Designing a nanobody against an acidic surface

An acidic protein surface poses a problem of desolvation. Its carboxylates are comfortable in water, and a binder that covers them has to replace that water while also fitting the nonpolar patches in between. The target here, regulator of ribonuclease activity B from Aeromonas hydrophila subsp. hydrophila, presented such a surface across a helix, a sheet and neighbouring loops.

Target sequence: MSLDMQEWREETTAIVNELLADGSNPDLEYEIEHHFACQDFDLLEKAAVDLFKAGFEVTDAEEMELDDGATIFCFDATTECKLDIETIVADIAKMLPILEKYGVDYDGWGTYFQE

Starting nanobody (VHH): AVQLQASGGGFVQPGGSLRLSCAASGFTFSIYDMGWFRQAPGKEREFVSAINSRGLRTYYADSVKGRFTISRDNSKNTVYLQMNSLRAEDTATYYCARGSQFSLRGYDDPEQYGVWGQGTQVTVSS

Computed backbone of the complex, before any changes:
Amino acid sequence: MSLDMQEWREETTAIVNELLADGSNPDLEYEIEHHFACQDFDLLEKAAVDLFKAGFEVTDAEEMELDDGATIFCFDATTECKLDIETIVADIAKMLPILEKYGVDYDGWGTYFQE
Amino acid sequence: AVQLQASGGGFVQPGGSLRLSCAASGFTFSIYDMGWFRQAPGKEREFVSAINSRGLRTYYADSVKGRFTISRDNSKNTVYLQMNSLRAEDTATYYCARGSQFSLRGYDDPEQYGVWGQGTQVTVSS
């Protein structure tokens, strides 16, 4: 089952701290990619529409294959911000109710390393 | 200390199979993306496969698609590479690497991986 908001705050804190410890430049803005997955394409598309209406940039869905050969559909929502824990956590808090409404899995977030 | 220990390499005939394992310790495995790279003597290290922290997204070099499968077991702090239909050109030292927690955008770029294992040798020869 998905993490709650306290658990996502802890994970986001760990990721941001590791990025900064590895030398990421704290003064730059990063493209933050939030990753979503669902086995039901129609539910995933409804979630993507609601995320777009909530102000997020969303990508087209991609089909991916799991280890056992099952199909899953994935898409991303992106934002731009500094490596700021509270900003990222606030975005997650906006997304989670939408994802729960359609049963879409939140697969965490990532960004690109920049010095 | 952060460690990645790759194992499971060996000698195999063309068309054979091997399963590599990479055991991780000293860090919170479940929040990191992981990758496999390989290097043959006299060549640059090349991307083989990557998997995101939760195991839902996987990526493969074109040369291994359909033959290799990456997987992970976060309860065992281990990432795997199942290698089927092996060919002579797959001969290399295989390295597992820990991504920078987020590196799916640069999954094939070794500079986006901050920690490396010492590797395991795979030799495919008739």

All structures and effects were computed rather than measured, with each outcome drawn from a comparison of predicted interfaces. Residues are numbered sequentially along each chain, not by an antibody scheme.

In the starting model, the binder's first binding loop, CDR1, rested on the target helix, CDR2 lay mainly on the sheet, and CDR3 reached the helix, the sheet and the loop around target T111. Each candidate was made from the best design up to that point, called the current lead.

Candidate 1. The CDR3 mutation Q112A probably weakened predicted binding. Binder Q112 had only grazed target Y112, and the alanine variant could not be placed with confidence. So faint a contact did not readily explain the result. The starting design remained the current lead.

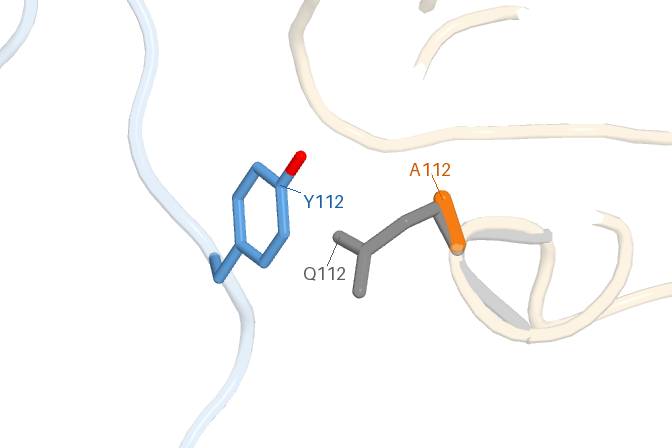
Binder Q112A near target Y112, with the old binder laid onto the new pose, the old side chain in gray, the new one in orange and the target residue in blue. Dashes in these pictures mark polar contacts in a single prediction; the discussion ignores those that don't recur across predictions.

Candidate 2. With F102S and R105Y together in CDR3, the design probably ranked worse and was not kept. Binder F102 had rested against target L19 and G110 and shared a backbone hydrogen bond with T111, while binder R105 had formed salt bridges to target E31 and E33. No reliable pose emerged for the variant. Losing the ring, the charge or both could have been responsible.

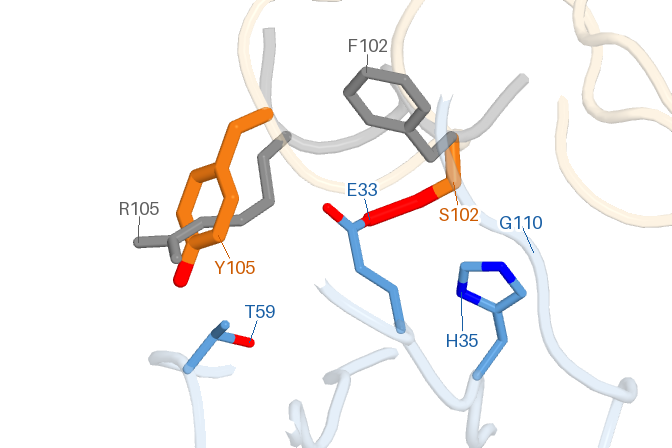
Binder F102S and R105Y with target E33, H35, T59 and G110, the old binder overlaid on the new pose.

Candidate 3. Combining N52L in CDR2 with R105K left predicted affinity about the same, and the current lead stood. Binder L52 gave up the asparagine's hydrogen bond to target D107 and lay against H35 and D107 instead. Binder K105 kept the salt bridges to target E31 and E33 and also touched T111 and Y112. A level result from paired mutations can mean that both were harmless or that their effects cancelled.

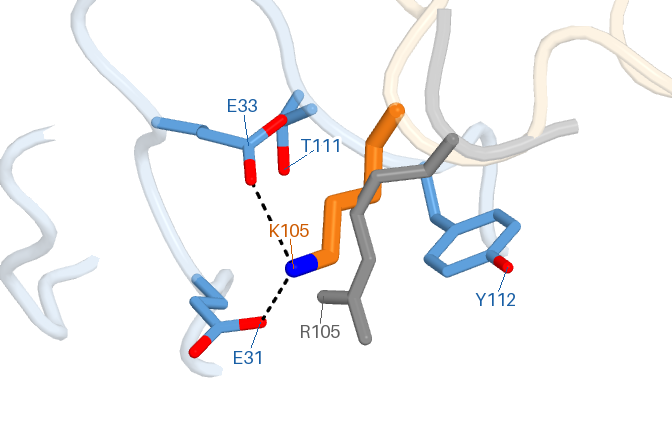
Binder R105K with target E31, E33, T111 and Y112.

Candidate 4. The pair R57L and R105Y made the design less likely to bind, by the model, and was dropped. In CDR2, binder R57 had hydrogen-bonded to the backbone of target F36 and F75, paired with D76 and lain along M64 and C74. Leucine has no side-chain donors or charge, and tyrosine could not replace the salt bridges of binder R105. The new pose was uncertain, and the cost could not be divided between the mutations.

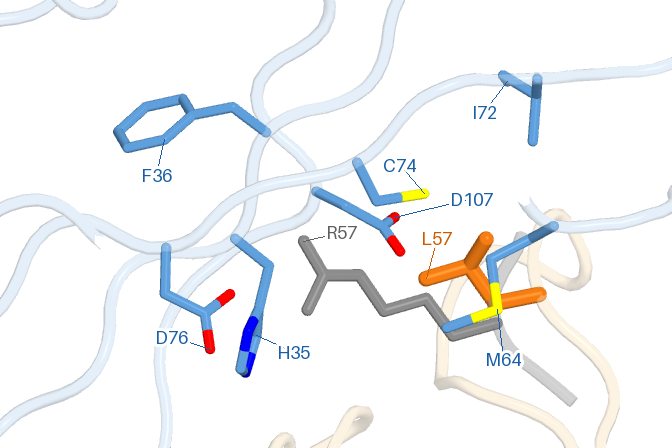
Binder R57L with target H35, F36, M64, C74, D76 and D107.

Candidate 5. T58K, in CDR2, raised predicted affinity. The threonine had only brushed target M64 and E65, whereas the lysine formed a salt bridge with D67 in a target loop. Its length and positive charge probably let it use a carboxylate beyond the threonine's reach. This candidate became the current lead.

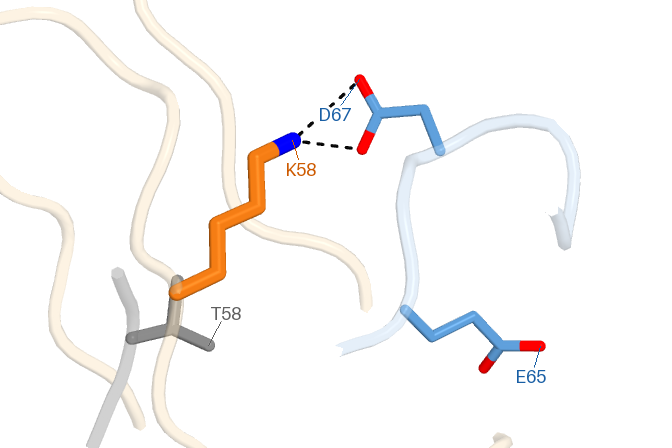
Binder T58K with target E65 and D67.

Candidate 6. R105K, now made alone, ranked better. In the current lead, binder R105 had paired with target E31 and E33, and had both leaned on and hydrogen-bonded to Y112. The lysine retained only the E33 salt bridge and the packing against Y112, so the contacts did not explain the gain. R105K was carried forward with T58K.

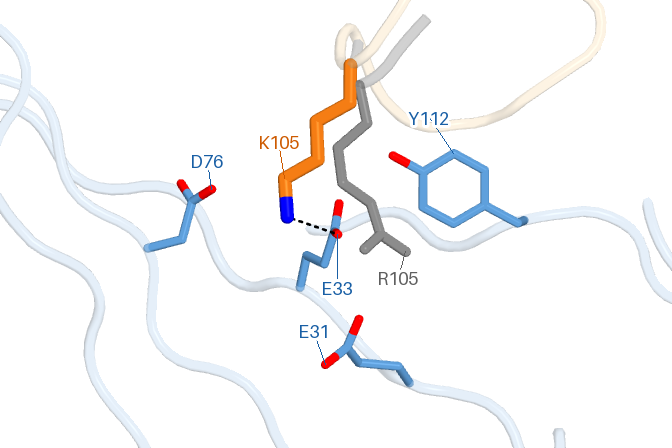
Binder R105K with target E31, E33, D76 and Y112.

Candidate 7. Predicted binding was essentially unchanged by L104R in CDR3. The leucine had had no consistent partner, while the arginine formed salt bridges to target E33, E62 and D76 and a backbone hydrogen bond to E33. The pose shifted, bringing binder R98 to target E18 but breaking the hydrogen bond from binder Y32 to that residue. Losses elsewhere may have offset the new charge pairs, and the mutation was not adopted here.

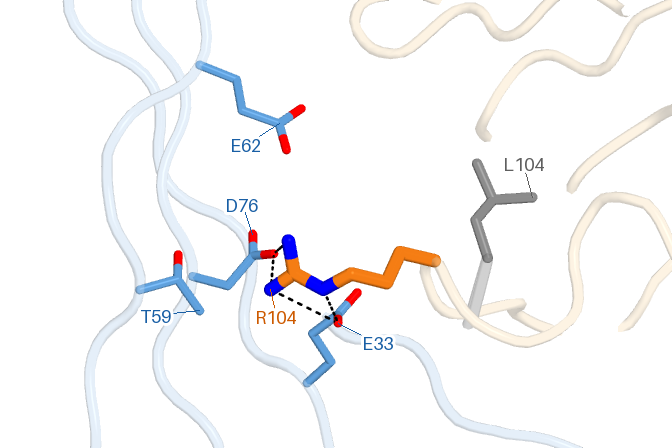
Binder L104R with target E33, T59, E62 and D76, the old binder overlaid on the new pose.

Candidate 8. The CDR2 mutation L56R lowered predicted affinity and was discarded. Binder L56 had nestled against target A37, I72 and D107. The arginine formed salt bridges with target D105 and D107 but left the nonpolar A37 and I72, and binder N52 lost its hydrogen bond to D107. Even on an acidic target, added positive charge apparently could not repay the disturbance to existing contacts.

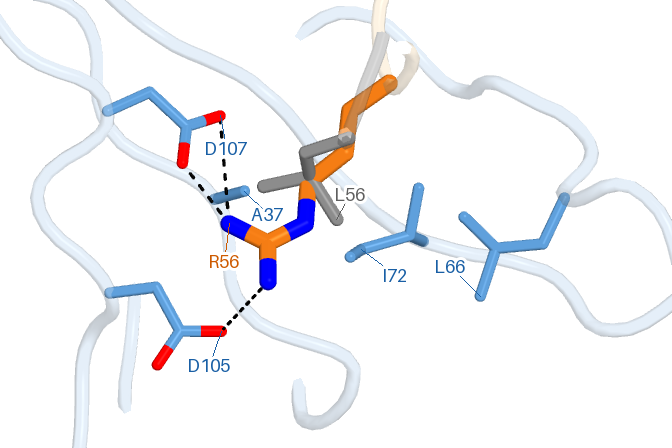
Binder L56R with target A37, L66, I72, D105 and D107.

Candidate 9. L56I ranked about level with the current lead, which stayed in place. Isoleucine kept contact with target D107 but not with A37 or I72, and binder R54 lost its salt bridge to target E11. Since this variant also left the nonpolar patch, that loss alone probably did not account for the arginine's result in candidate 8.

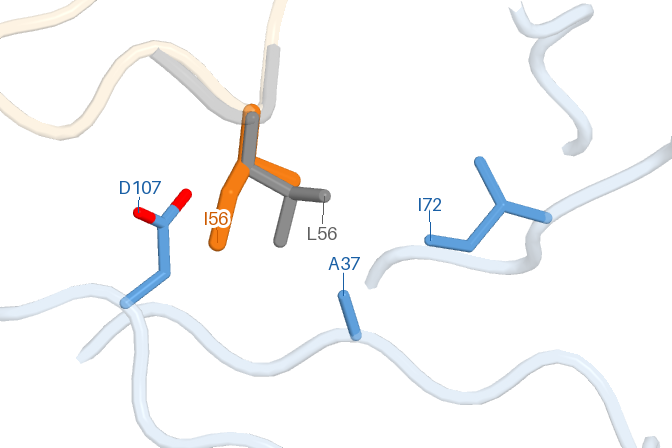
Binder L56I with target A37, I72 and D107.

Candidate 10. With F102W, predicted binding was weaker, so the phenylalanine stayed. It had touched target I15, E18 and L19 on the helix, as well as G110. Tryptophan kept L19 and the backbone hydrogen bond to T111, but otherwise lay against the target loop from T111 to F113. Binder R57 also lost a salt bridge to target D107. The larger ring may have fitted this space less well, despite new polar contacts elsewhere with target D22.

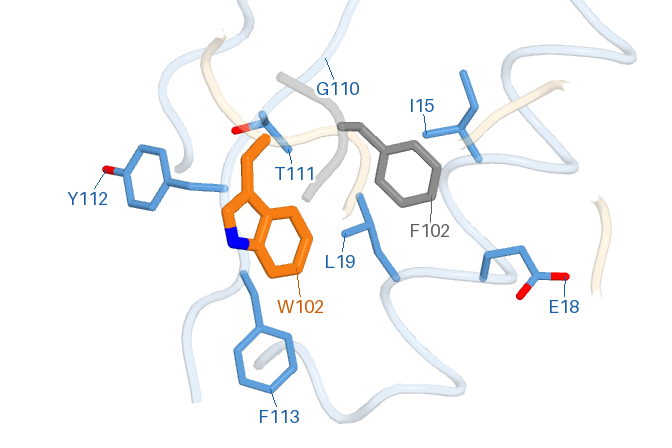
Binder F102W with target I15, E18, L19 and G110 through F113.

Candidate 11. Made together, L56I and L104R left the design more likely to bind, by the model. In a shifted pose, binder I56 held target A37, I72 and D107, while binder R104 paired with target E62 and D76 and made a backbone hydrogen bond to E33. Binder R98 and S100 gained contacts with target E18 and L19, respectively. Neither mutation had helped alone in the same background, so the gain belonged to the combination, perhaps because this pose served the nonpolar patch and the acidic cluster at once. Both joined T58K and R105K in the current lead.

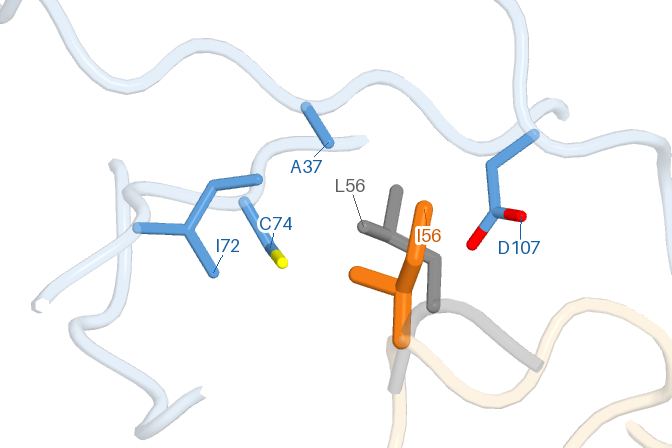
Binder L56I with target A37, I72, C74 and D107.

Candidate 12. G99K and Q101D, both in CDR3, made no clear difference to predicted affinity and were not kept. Binder position 99 had no lasting contact before or after. Binder Q101 had touched target I15 and hydrogen-bonded to E11 and the T111 backbone, whereas the aspartate simply lay against target Y112. The pose moved, and new contacts from binder R54 to target S2 and L3 may have made up for the losses.

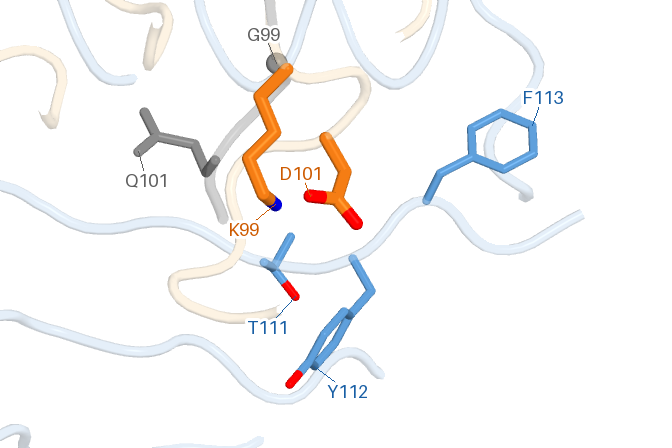
Binder Q101D and G99K with target T111, Y112 and F113, the old binder overlaid on the new pose.

Candidate 13. The reversion K105R ranked about the same. Binder K105, which by now paired with target E31, gave way to an arginine that rested on and hydrogen-bonded to target Y112. The advantage of lysine in candidate 6 therefore seemed to depend on the surrounding sequence or pose. The current lead kept K105.

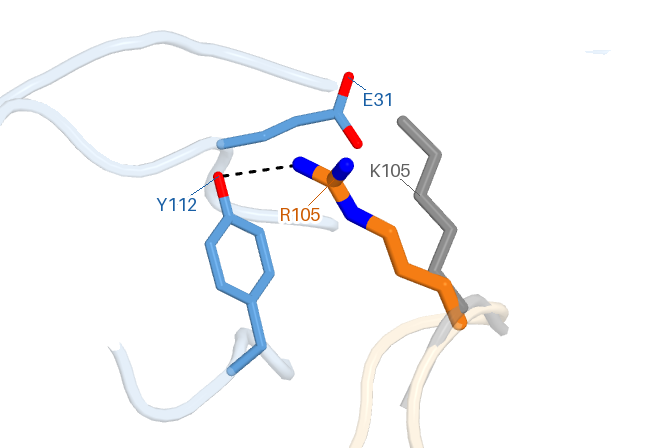
Binder K105R with target E31 and Y112.

Candidate 14. On its own, R57L weakened predicted binding and was rejected. Leucine still sat against target H35 and C74 and added M64, but the hydrogen bonds to the F36 and F75 backbone and the salt bridges to D76 and D107 disappeared. Binder I56 also slipped off target A37 and I72. Nonpolar contact alone appeared to be an incomplete substitute for the arginine's polar network.

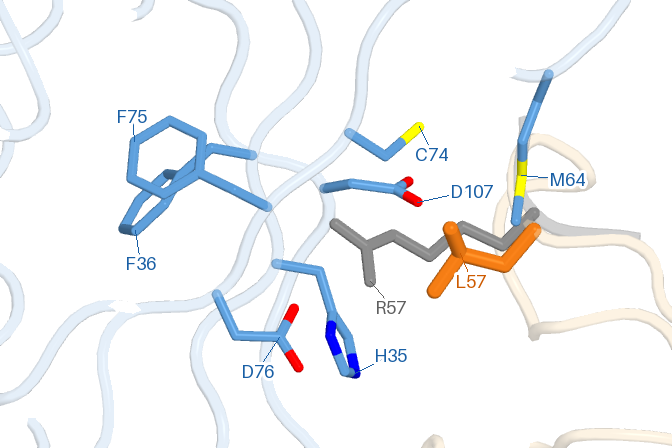
Binder R57L with target H35, F36, M64, C74, F75, D76 and D107.

Candidate 15. F102Q gave a lower predicted affinity, and the current lead was retained. In that lead, binder F102 only skimmed target H35, G110 and T111. Glutamine made hydrogen bonds to H35 and the T111 backbone, so the local contacts did not explain the decline. The cost may have lain elsewhere, since binder I31, Y32 and I56 lost contact with target E11, I15 and A37, respectively.

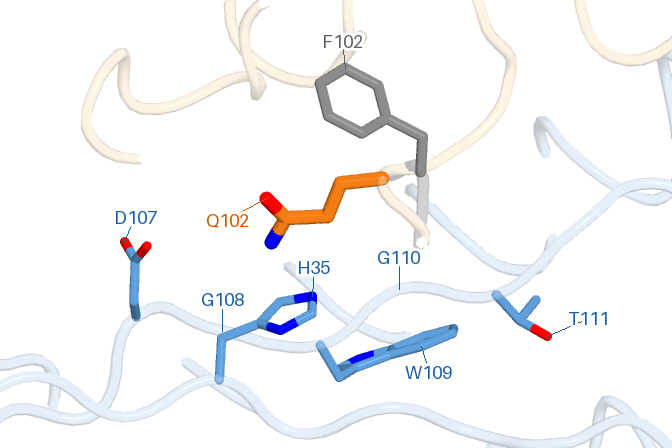
Binder F102Q with target H35 and D107 through T111.

Candidate 16. The design carrying N52L and G99K ranked far worse and was set aside. Binder L52 lost the hydrogen bond to target D107 and hardly reached that residue, while binder K99 again found no stable partner. The pose shifted, and binder I56 left target A37 and I72. Each mutation had earlier appeared in a neutral pair and neither was tested alone, so the lost hydrogen bond was only a possible cause of this large drop.

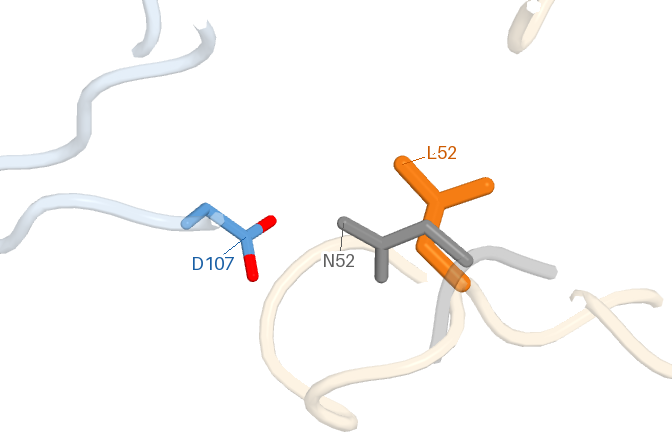
Binder N52L with target D107.

Candidate 17. After R57M and S100Y, predicted binding held about steady, and neither was adopted. Methionine kept only the contact with target H35 from the arginine's network. In CDR3, where the serine had touched target L19, the tyrosine spread across E18, L19, D22 and F113 and hydrogen-bonded to D22. Given the cost of removing R57 in candidate 14, the tyrosine may have compensated for a loss, though no single mutant tested this.

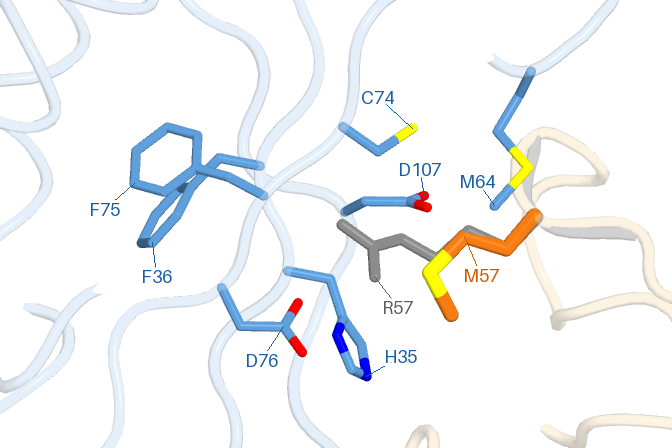
Binder R57M with target H35, F36, M64, C74, F75, D76 and D107.

The best design overall was candidate 11, carrying L56I, T58K, L104R and R105K. It ranked far better than the start, and its interface was predicted with moderate confidence.

Final sequence: AVQLQASGGGFVQPGGSLRLSCAASGFTFSIYDMGWFRQAPGKEREFVSAINSRGIRKYYADSVKGRFTISRDNSKNTVYLQMNSLRAEDTATYYCARGSQFSRKGYDDPEQYGVWGQGTQVTVSS

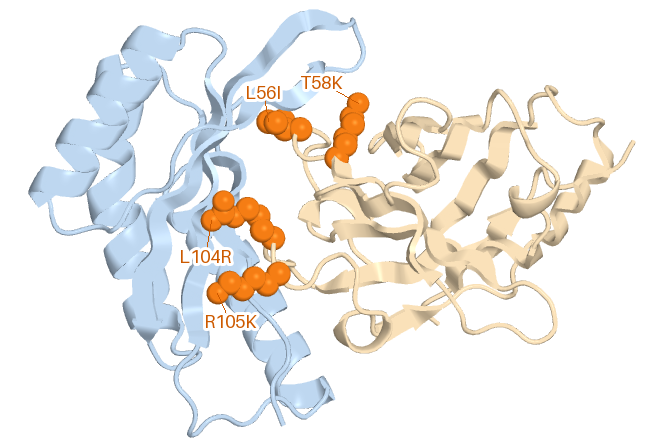
The whole final complex, with the target in pale blue, the binder in pale orange and the side chains that differ from the start as orange spheres.

For this target, the predictions favored long, positively charged side chains placed at particular carboxylates. Binder R57 paired with target D76 and D107 while hydrogen-bonding to the sheet's backbone, and binder K58 reached target D67. In CDR3, R104 met target E62 and D76, R98 met target E18, and K105 met target E31, although arginine served about equally at binder position 105 in the final background.

Between these charges, the predictions favored a branched nonpolar residue at binder position 56, over target A37 and I72, with isoleucine helping only alongside R104. They also preferred phenylalanine at binder position 102 to either tryptophan or glutamine. The best design retained binder I31 and Y32 against the target helix, the hydrogen bond from binder N52 to target D107, and binder Q101, S103 and Q112 along the target loop from T111 to F113.

The changes to avoid, by the model, were arginine at binder position 56, leucine at 57, the tested replacements of F102, the pairing of N52L with G99K, and probably Q112A. Tyrosine at 105 appeared only in pairs that ranked worse or probably worse. New salt bridges or hydrogen bonds did not by themselves ensure stronger predicted binding, and each had to be weighed against what moved in the rest of the interface.